The target was glucosamine 6-phosphate N-acetyltransferase from Trypanosoma brucei brucei: MTDIVDLELRVLEESDLSSHLELLGHLTEAPPLSGVELANIADMRRRAGIVTKVFCHQPTGRIVGSASLMIQPKFTRGGRAVGHIEDVVVDPSYRGAGLGKALIMDLCEISRSKGCYKVILDSSEKSLPFYEKLGFRAHERQMRLDL

The starting design was a 67-residue minibinder: QERVEERLEDEAYLIELAQRANRRQWERLSPEEKEGVFEKIREVAEGKDDQEVIIFLAVYYARLRDR

Predicted starting complex, target first:
């Protein structure tokens, strides 16, 4: 089991974008993008209020874990917010070292500090036990329309 | 195989945990912030081994940067 020695949990930075895209390839299709394309996407995400936290291997600069949070303001529930977690991924060589737990814990703490009354995400069947140990429960189903 | 809670009086050990979680940040912390890290270790230690405590510390370090 790989230890988190030399890793840092922090916000995604512009210098990380190439390594971050490579990591995302373990989650879904992530074909190469130019430096300009990456920078533009990161800027759009920042303007949309998306927070991305990463584990960076400090000696190499390699990104080995990532998760994103969007905080949705709402009219219901007295105007409290909802945190949405997306794109949770850990480099396979670091699985079992607790990086996913740390990422989720950090995003949940951020959500709490921002006035969210709940945090939601979509989980695969395989990942259910992981999220349940963190206090999540299965609640509703995702509905998907491919465009 | 020792639980972290059994070694809370060993300052060198607490420093080791703090450094493993993020040595660069640990080195830059004020004495008060370093004591805060030790308090966090004591708070979360029950029933945990090194790796489990270090995970909590990684999150704690991230929170310190957000302040």
């Amino acid at each position: 089991m790989t230890d988190i020695v030399d890793l840092e949990l922090r916000v995604l930075e512009e210098s990380d974008l190439s390594s971050h895209l490579e990591l995302l390839g373990h989650l879904t299709e992530a074909p190469p993008l130019s430096g300009v394309e990456l920078a533009n996407i990161a800027d759009m995400r920042r303007r949309a209020g998306i927070v991305t936290k990463v584990f960076c291997h400090q000696p190499t600069g390699r990104i080995v874990g990532s998760a994103s949070l969007m905080i949705q303001p709402k009219f219901t529930r007295g105007g409290r917010a909802v945190g949405h977690i997306e794109d949770v991924v850990v480099d396979p060589s670091y699985r079992g070292a607790g990086l996913g737990k740390a990422l989720i814990m950090d995003l949940c703490e951020i959500s709490r500090s921002k006035g969210c009354y709940k945090v939601i995400l979509d989980s695969s069947e395989k990942s259910l036990p992981f999220y349940e140990k963190l206090g999540f429960r299965a609640h509703e189903r995702q509905m998907r329309l491919d465009l | 195989q020792e639980r972290v809670e059994e070694r809370l009086e060993d300052e060198a050990y607490l420093i080791e945990l703090a450094q493993r979680a993020n040595r660069r940040q640990w080195e830059r912390l004020s004495p008060e912030e370093k004591e805060g890290v030790f308090e966090k270790i004591r708070e979360v230690a029950e029933g945990k081994d090194d790796q489990e405590v270090i995970i909590f510390l990684a999150v704690y370090y991230a929170r310190l940067r957000d302040r």

The site comprised the target's acidic N-terminal loop, the strand following it and a neighboring helix. Binder helix 4 supplied most of the starting interface, laying I54, I55, F56, V59 and A62 over a largely nonpolar surface that included target I4, L9, A102 and M105. Binder R20, R65 and D66 formed salt bridges with target D3, E8 and K53, respectively. All structures and binding effects were computed, and only experiments could confirm them. Each variant was made by mutating the best binder so far, the incumbent, and was compared with it.

The mutation I55V shortened a helix 4 side chain that touched target I4, G98, K101 and A102. Predicted affinity rose, and the variant became the incumbent. The valine lay against target A97 and L99, while binder F56 and V59 left target M105. New hydrogen bonds joined the backbones of binder R20 and R23 to target D6, and binder Q51 to the backbone of target I4. The benefit may have come from this reseating toward the N-terminal loop more than from the valine's own contacts.

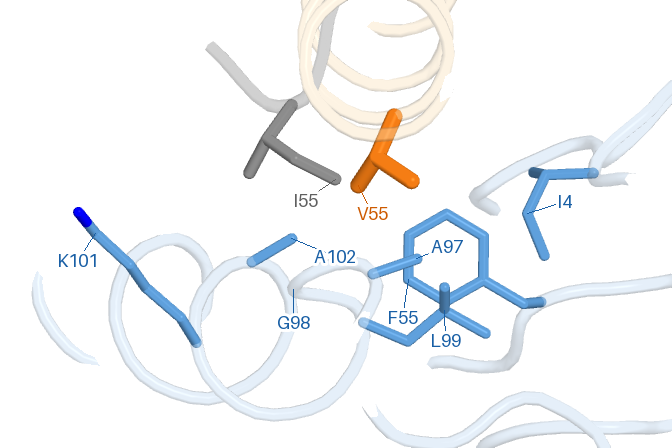
I55V is shown with the old side chain in gray, the new one in orange and target residues, including I4, A97 and L99, in blue. Only one of the repeated predictions is pictured each time, with dashes for its possible hydrogen bonds; the text follows the consensus of the predictions, so the two can differ.

Q25M+E32G+V55I changed two residues without lasting target contacts, in helices 2 and 3, and restored isoleucine where valine touched target A97 and L99. Predicted affinity was essentially unchanged, and the incumbent stayed. The isoleucine met target I4 and L99, and binder Q51 lost its hydrogen bond to I4. Either β-branched residue thus seemed acceptable at position 55, although the accompanying mutations could have masked a difference.

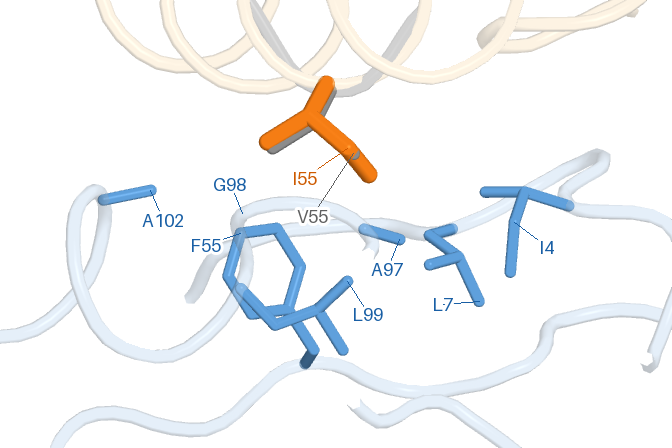
V55I is shown among target residues including I4, A97 and L99.

R3L+E32G+K40F replaced three charged residues, one near the binder's N terminus and two in helix 3, none in steady contact with the target. The variant was superior by the score, and all three mutations were carried forward. The new residues also stayed off the target, but binder A21 gained a backbone hydrogen bond with target D6, and binder R65 stopped packing against target E8. Any effect was presumably indirect and could not be assigned to one mutation.

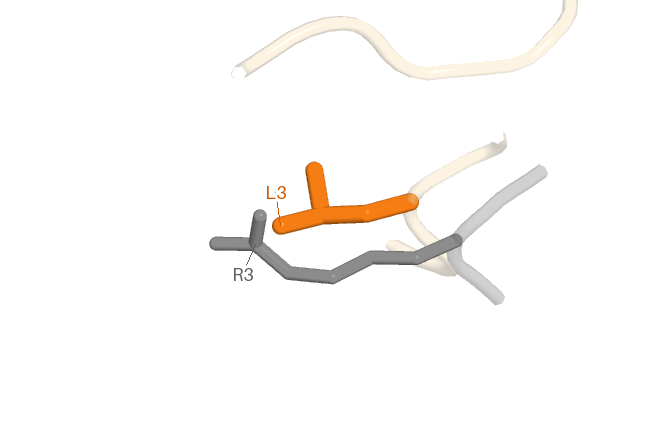
R3L is shown with no target residue near enough to draw.

I54R put a long, positively charged side chain in place of a helix 4 isoleucine that rested on target I4. The variant was expected to be a stronger binder and became the incumbent. The arginine formed a salt bridge with target D3, hydrogen-bonded to the backbone of I4 and packed against V5. Binder R20 also regained its salt bridge with D3. Arginine probably suited this loop because its tip could engage acidic and backbone oxygens while its aliphatic stem supplied nonpolar contact.

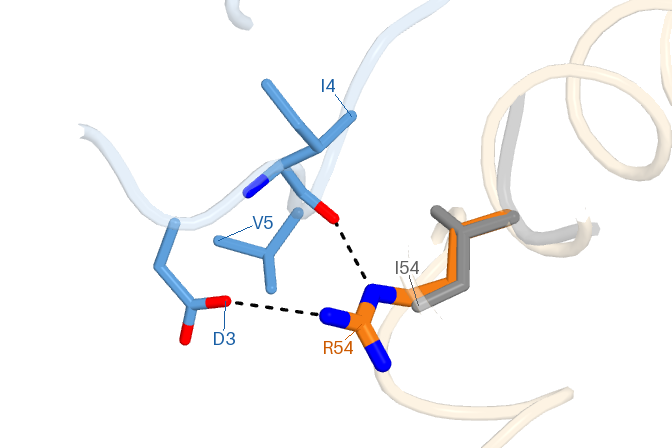
I54R is shown beside target D3, I4 and V5.

Q51E altered a helix 4 glutamine that hydrogen-bonded to target D3 and to the backbone of T2 and I4. Predicted affinity fell sharply. The glutamate still touched I4 but made none of those bonds, and its charge lay close to that of D3. Because the two side chains are nearly equal in size, repulsion and loss of the amide's hydrogen-bond donor were the likely causes.

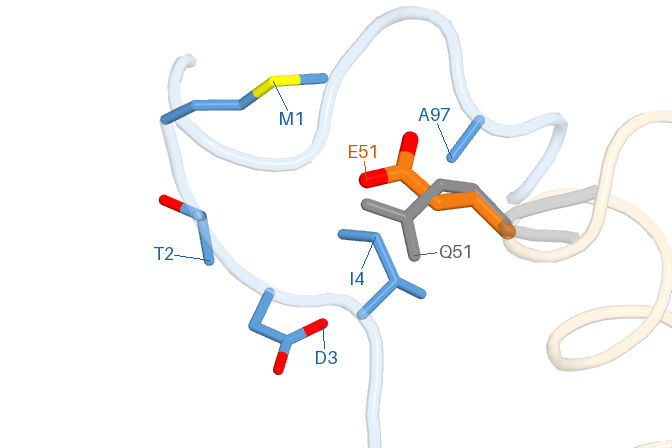
Q51E is shown with target M1, T2, D3, I4 and A97.

In helix 2, R24A truncated an arginine that leaned on target Q58. The variant was about level by the score and was not adopted. The alanine made no lasting contact, while binder N22 gained a hydrogen bond to Q58. The arginine's contact appeared to be dispensable or readily compensated.

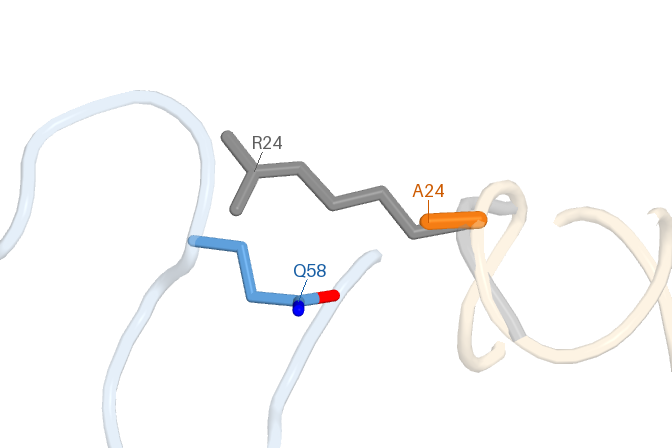
R24A is shown next to target Q58.

V55M placed a longer, flexible side chain where valine met target A97 and L99. It was predicted to destabilize the complex severely. The methionine touched target G98 and L99, and the backbone hydrogen bonds from binder A21 and R23 to the target's D6–L7 segment disappeared. Unlike the more compact valine and isoleucine, methionine may have displaced the binder enough to disrupt this pairing.

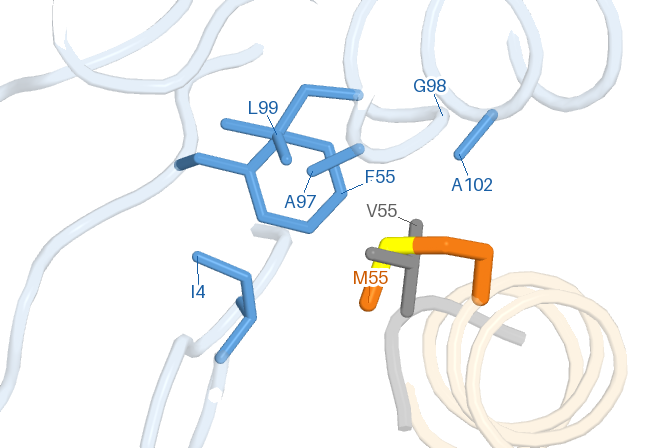
V55M is shown among target residues including A97, G98 and L99.

Q19R added positive charge at a helix 1 position that only grazed target D6. Predicted affinity was lower. The arginine likewise brushed D6 without forming a salt bridge, and binder E52 lost contact with target A97. These small changes did not clearly explain the result.

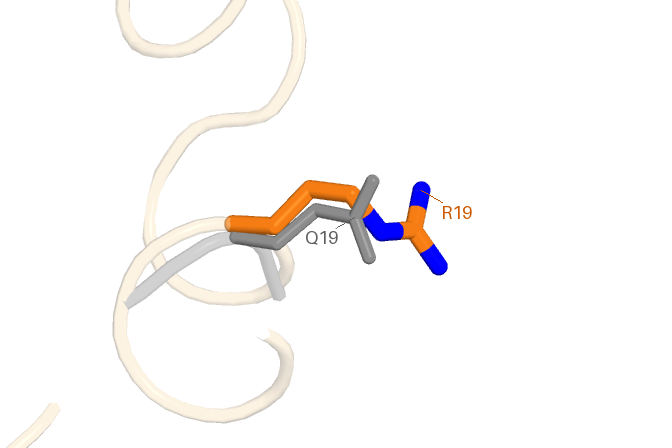
Q19R is shown with no target residue within drawing range.

R23Y+R24E+V59I changed three interface residues. Binder R23 had held target D6 through a salt bridge and a backbone hydrogen bond, R24 had touched target Q58, and V59 had rested on target L9. The variant was far inferior by the score. It could not be placed reliably on the target, so its contacts were unknown. Removing two positive charges and adding a negative one near an acidic loop was a plausible cause, but added bulk at position 59 could also have contributed.

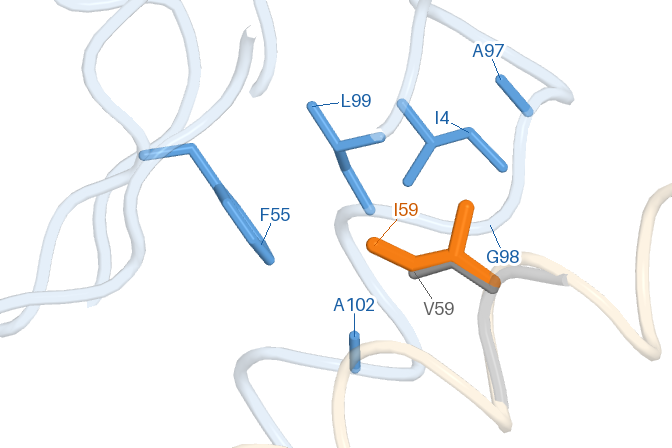
V59I is shown with the incumbent superimposed on the variant's pose, near target I4, F55 and L99.

A21H enlarged a helix 1 alanine whose backbone hydrogen-bonded with that of target D6 and L7. A much weaker binder was expected, and no dependable binding mode emerged. Backbone pairing requires the chains to approach closely, which may have left no room for an imidazole ring.

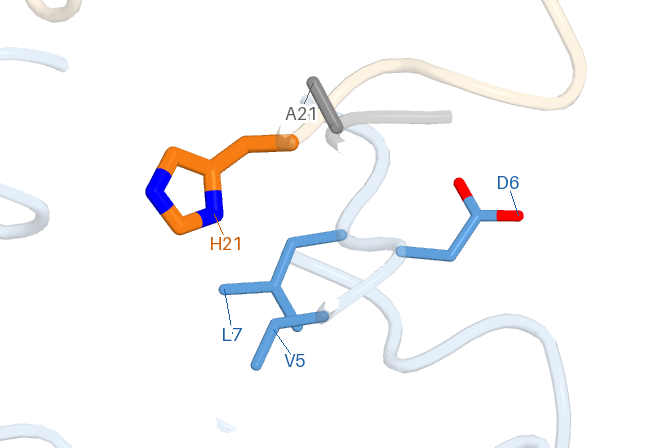
A21H is shown with target V5, D6 and L7.

R65D reversed the charge of a helix 4 residue that formed a salt bridge with target E8 and a hydrogen bond to the backbone of L9. Predicted affinity fell. The aspartate made neither interaction and sat near the like charge of E8, and the salt bridge between binder R23 and target D6 was also lost. As at position 51, an acid facing a target acid was probably repelled.

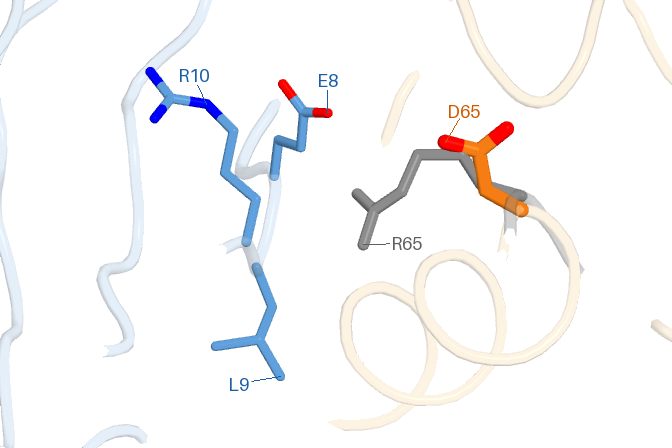
R65D is shown beside target E8, L9 and R10.

N22L+R54I+A62L introduced three aliphatic side chains. Binder N22, in a loop, had lightly touched target D6, L7, E8 and Q58; R54 had engaged target D3, I4 and V5; and A62 had lain against target L9. Predicted affinity was far lower, and the binder's placement was too uncertain to assign contacts. Losing R54 probably contributed, and either leucine could have crowded the interface, but their effects were not separated.

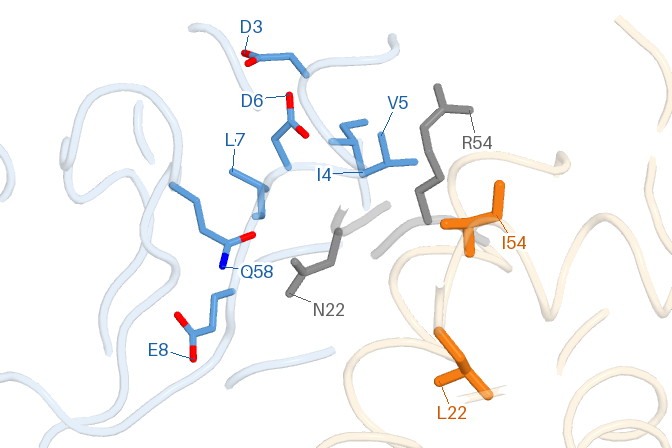
R54I and N22L are shown with target residues D3 through E8 and Q58.

R54I+F56A+R67Q removed the same arginine from target D3, I4 and V5, along with a phenylalanine that skimmed target K101 and a terminal arginine with no steady partner. The combination was predicted to destabilize the complex. The isoleucine touched only target I4, the other new residues made no lasting contacts, and binder A21 and R23 each lost an interaction with target D6. The result agreed with the earlier gain from I54R alone, though the other mutations may have shared responsibility.

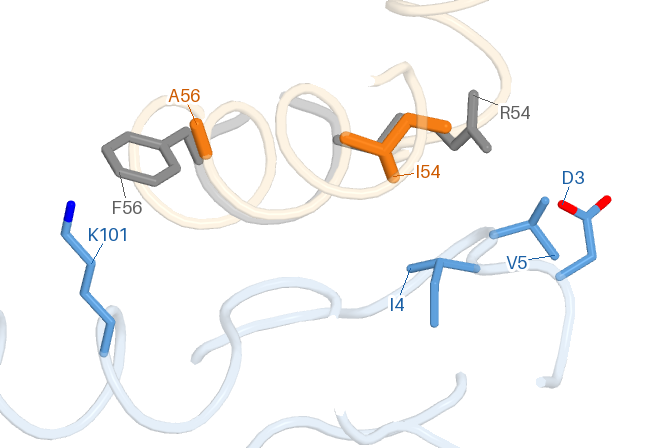
R54I and F56A are shown with target D3, I4, V5 and K101.

A58F put an aromatic ring on helix 4 where alanine sat against target L7 and F55. Predicted affinity fell steeply. The phenylalanine kept both contacts and also reached target I4 and L99, but binder R23 lost both its bonds to target D6, and binder Q51 lost its hydrogen bond to target D3. The ring probably acted as a wedge, adding nonpolar contact at the expense of the polar network.

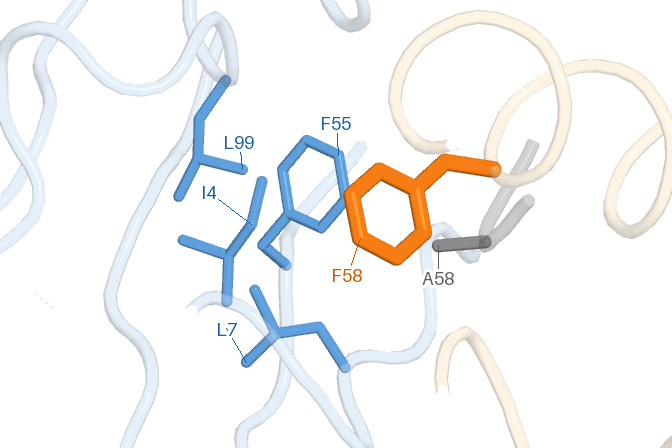
A58F is shown among target I4, L7, F55 and L99.

The best design overall carried R3L+E32G+K40F+I54R+I55V, was far superior to the start by the score and had a confidently predicted interface: QELVEERLEDEAYLIELAQRANRRQWERLSPGEKEGVFEFIREVAEGKDDQEVRVFLAVYYARLRDR

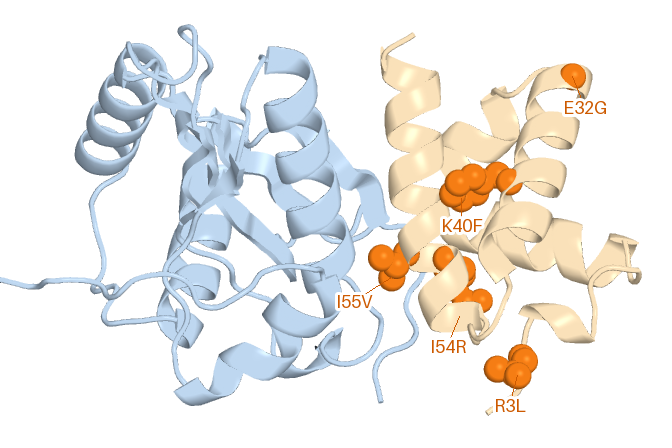
The final complex is shown with the target in pale blue, the binder in pale orange and the side chains that differ from the start as orange spheres.

The predictions favored a binder that met the target's N-terminal segment with hydrogen-bond donors and well-placed positive charge. Binder R20 and R54 paired with target D3, binder R23 with target D6, and binder R65 with target E8, while the neutral amide of binder Q51 bonded to target T2, D3 and I4. The backbone of binder R20, A21 and R23 held the target's D6–L7 segment, with alanine preferred to histidine at position 21. Along helix 4, compact nonpolar residues were favored: valine, or possibly isoleucine, at 55 against target L99, alanine at 58 against target L7 and F55, and V59 and A62 against target L9, although these last two were varied only in combinations. The predictions argued against acids at binder positions 51 and 65, long or bulky side chains at 21, 55 and 58, and a return to isoleucine at 54. Positive charge did not help everywhere, since binder R24 appeared dispensable and arginine at position 19 lowered predicted affinity.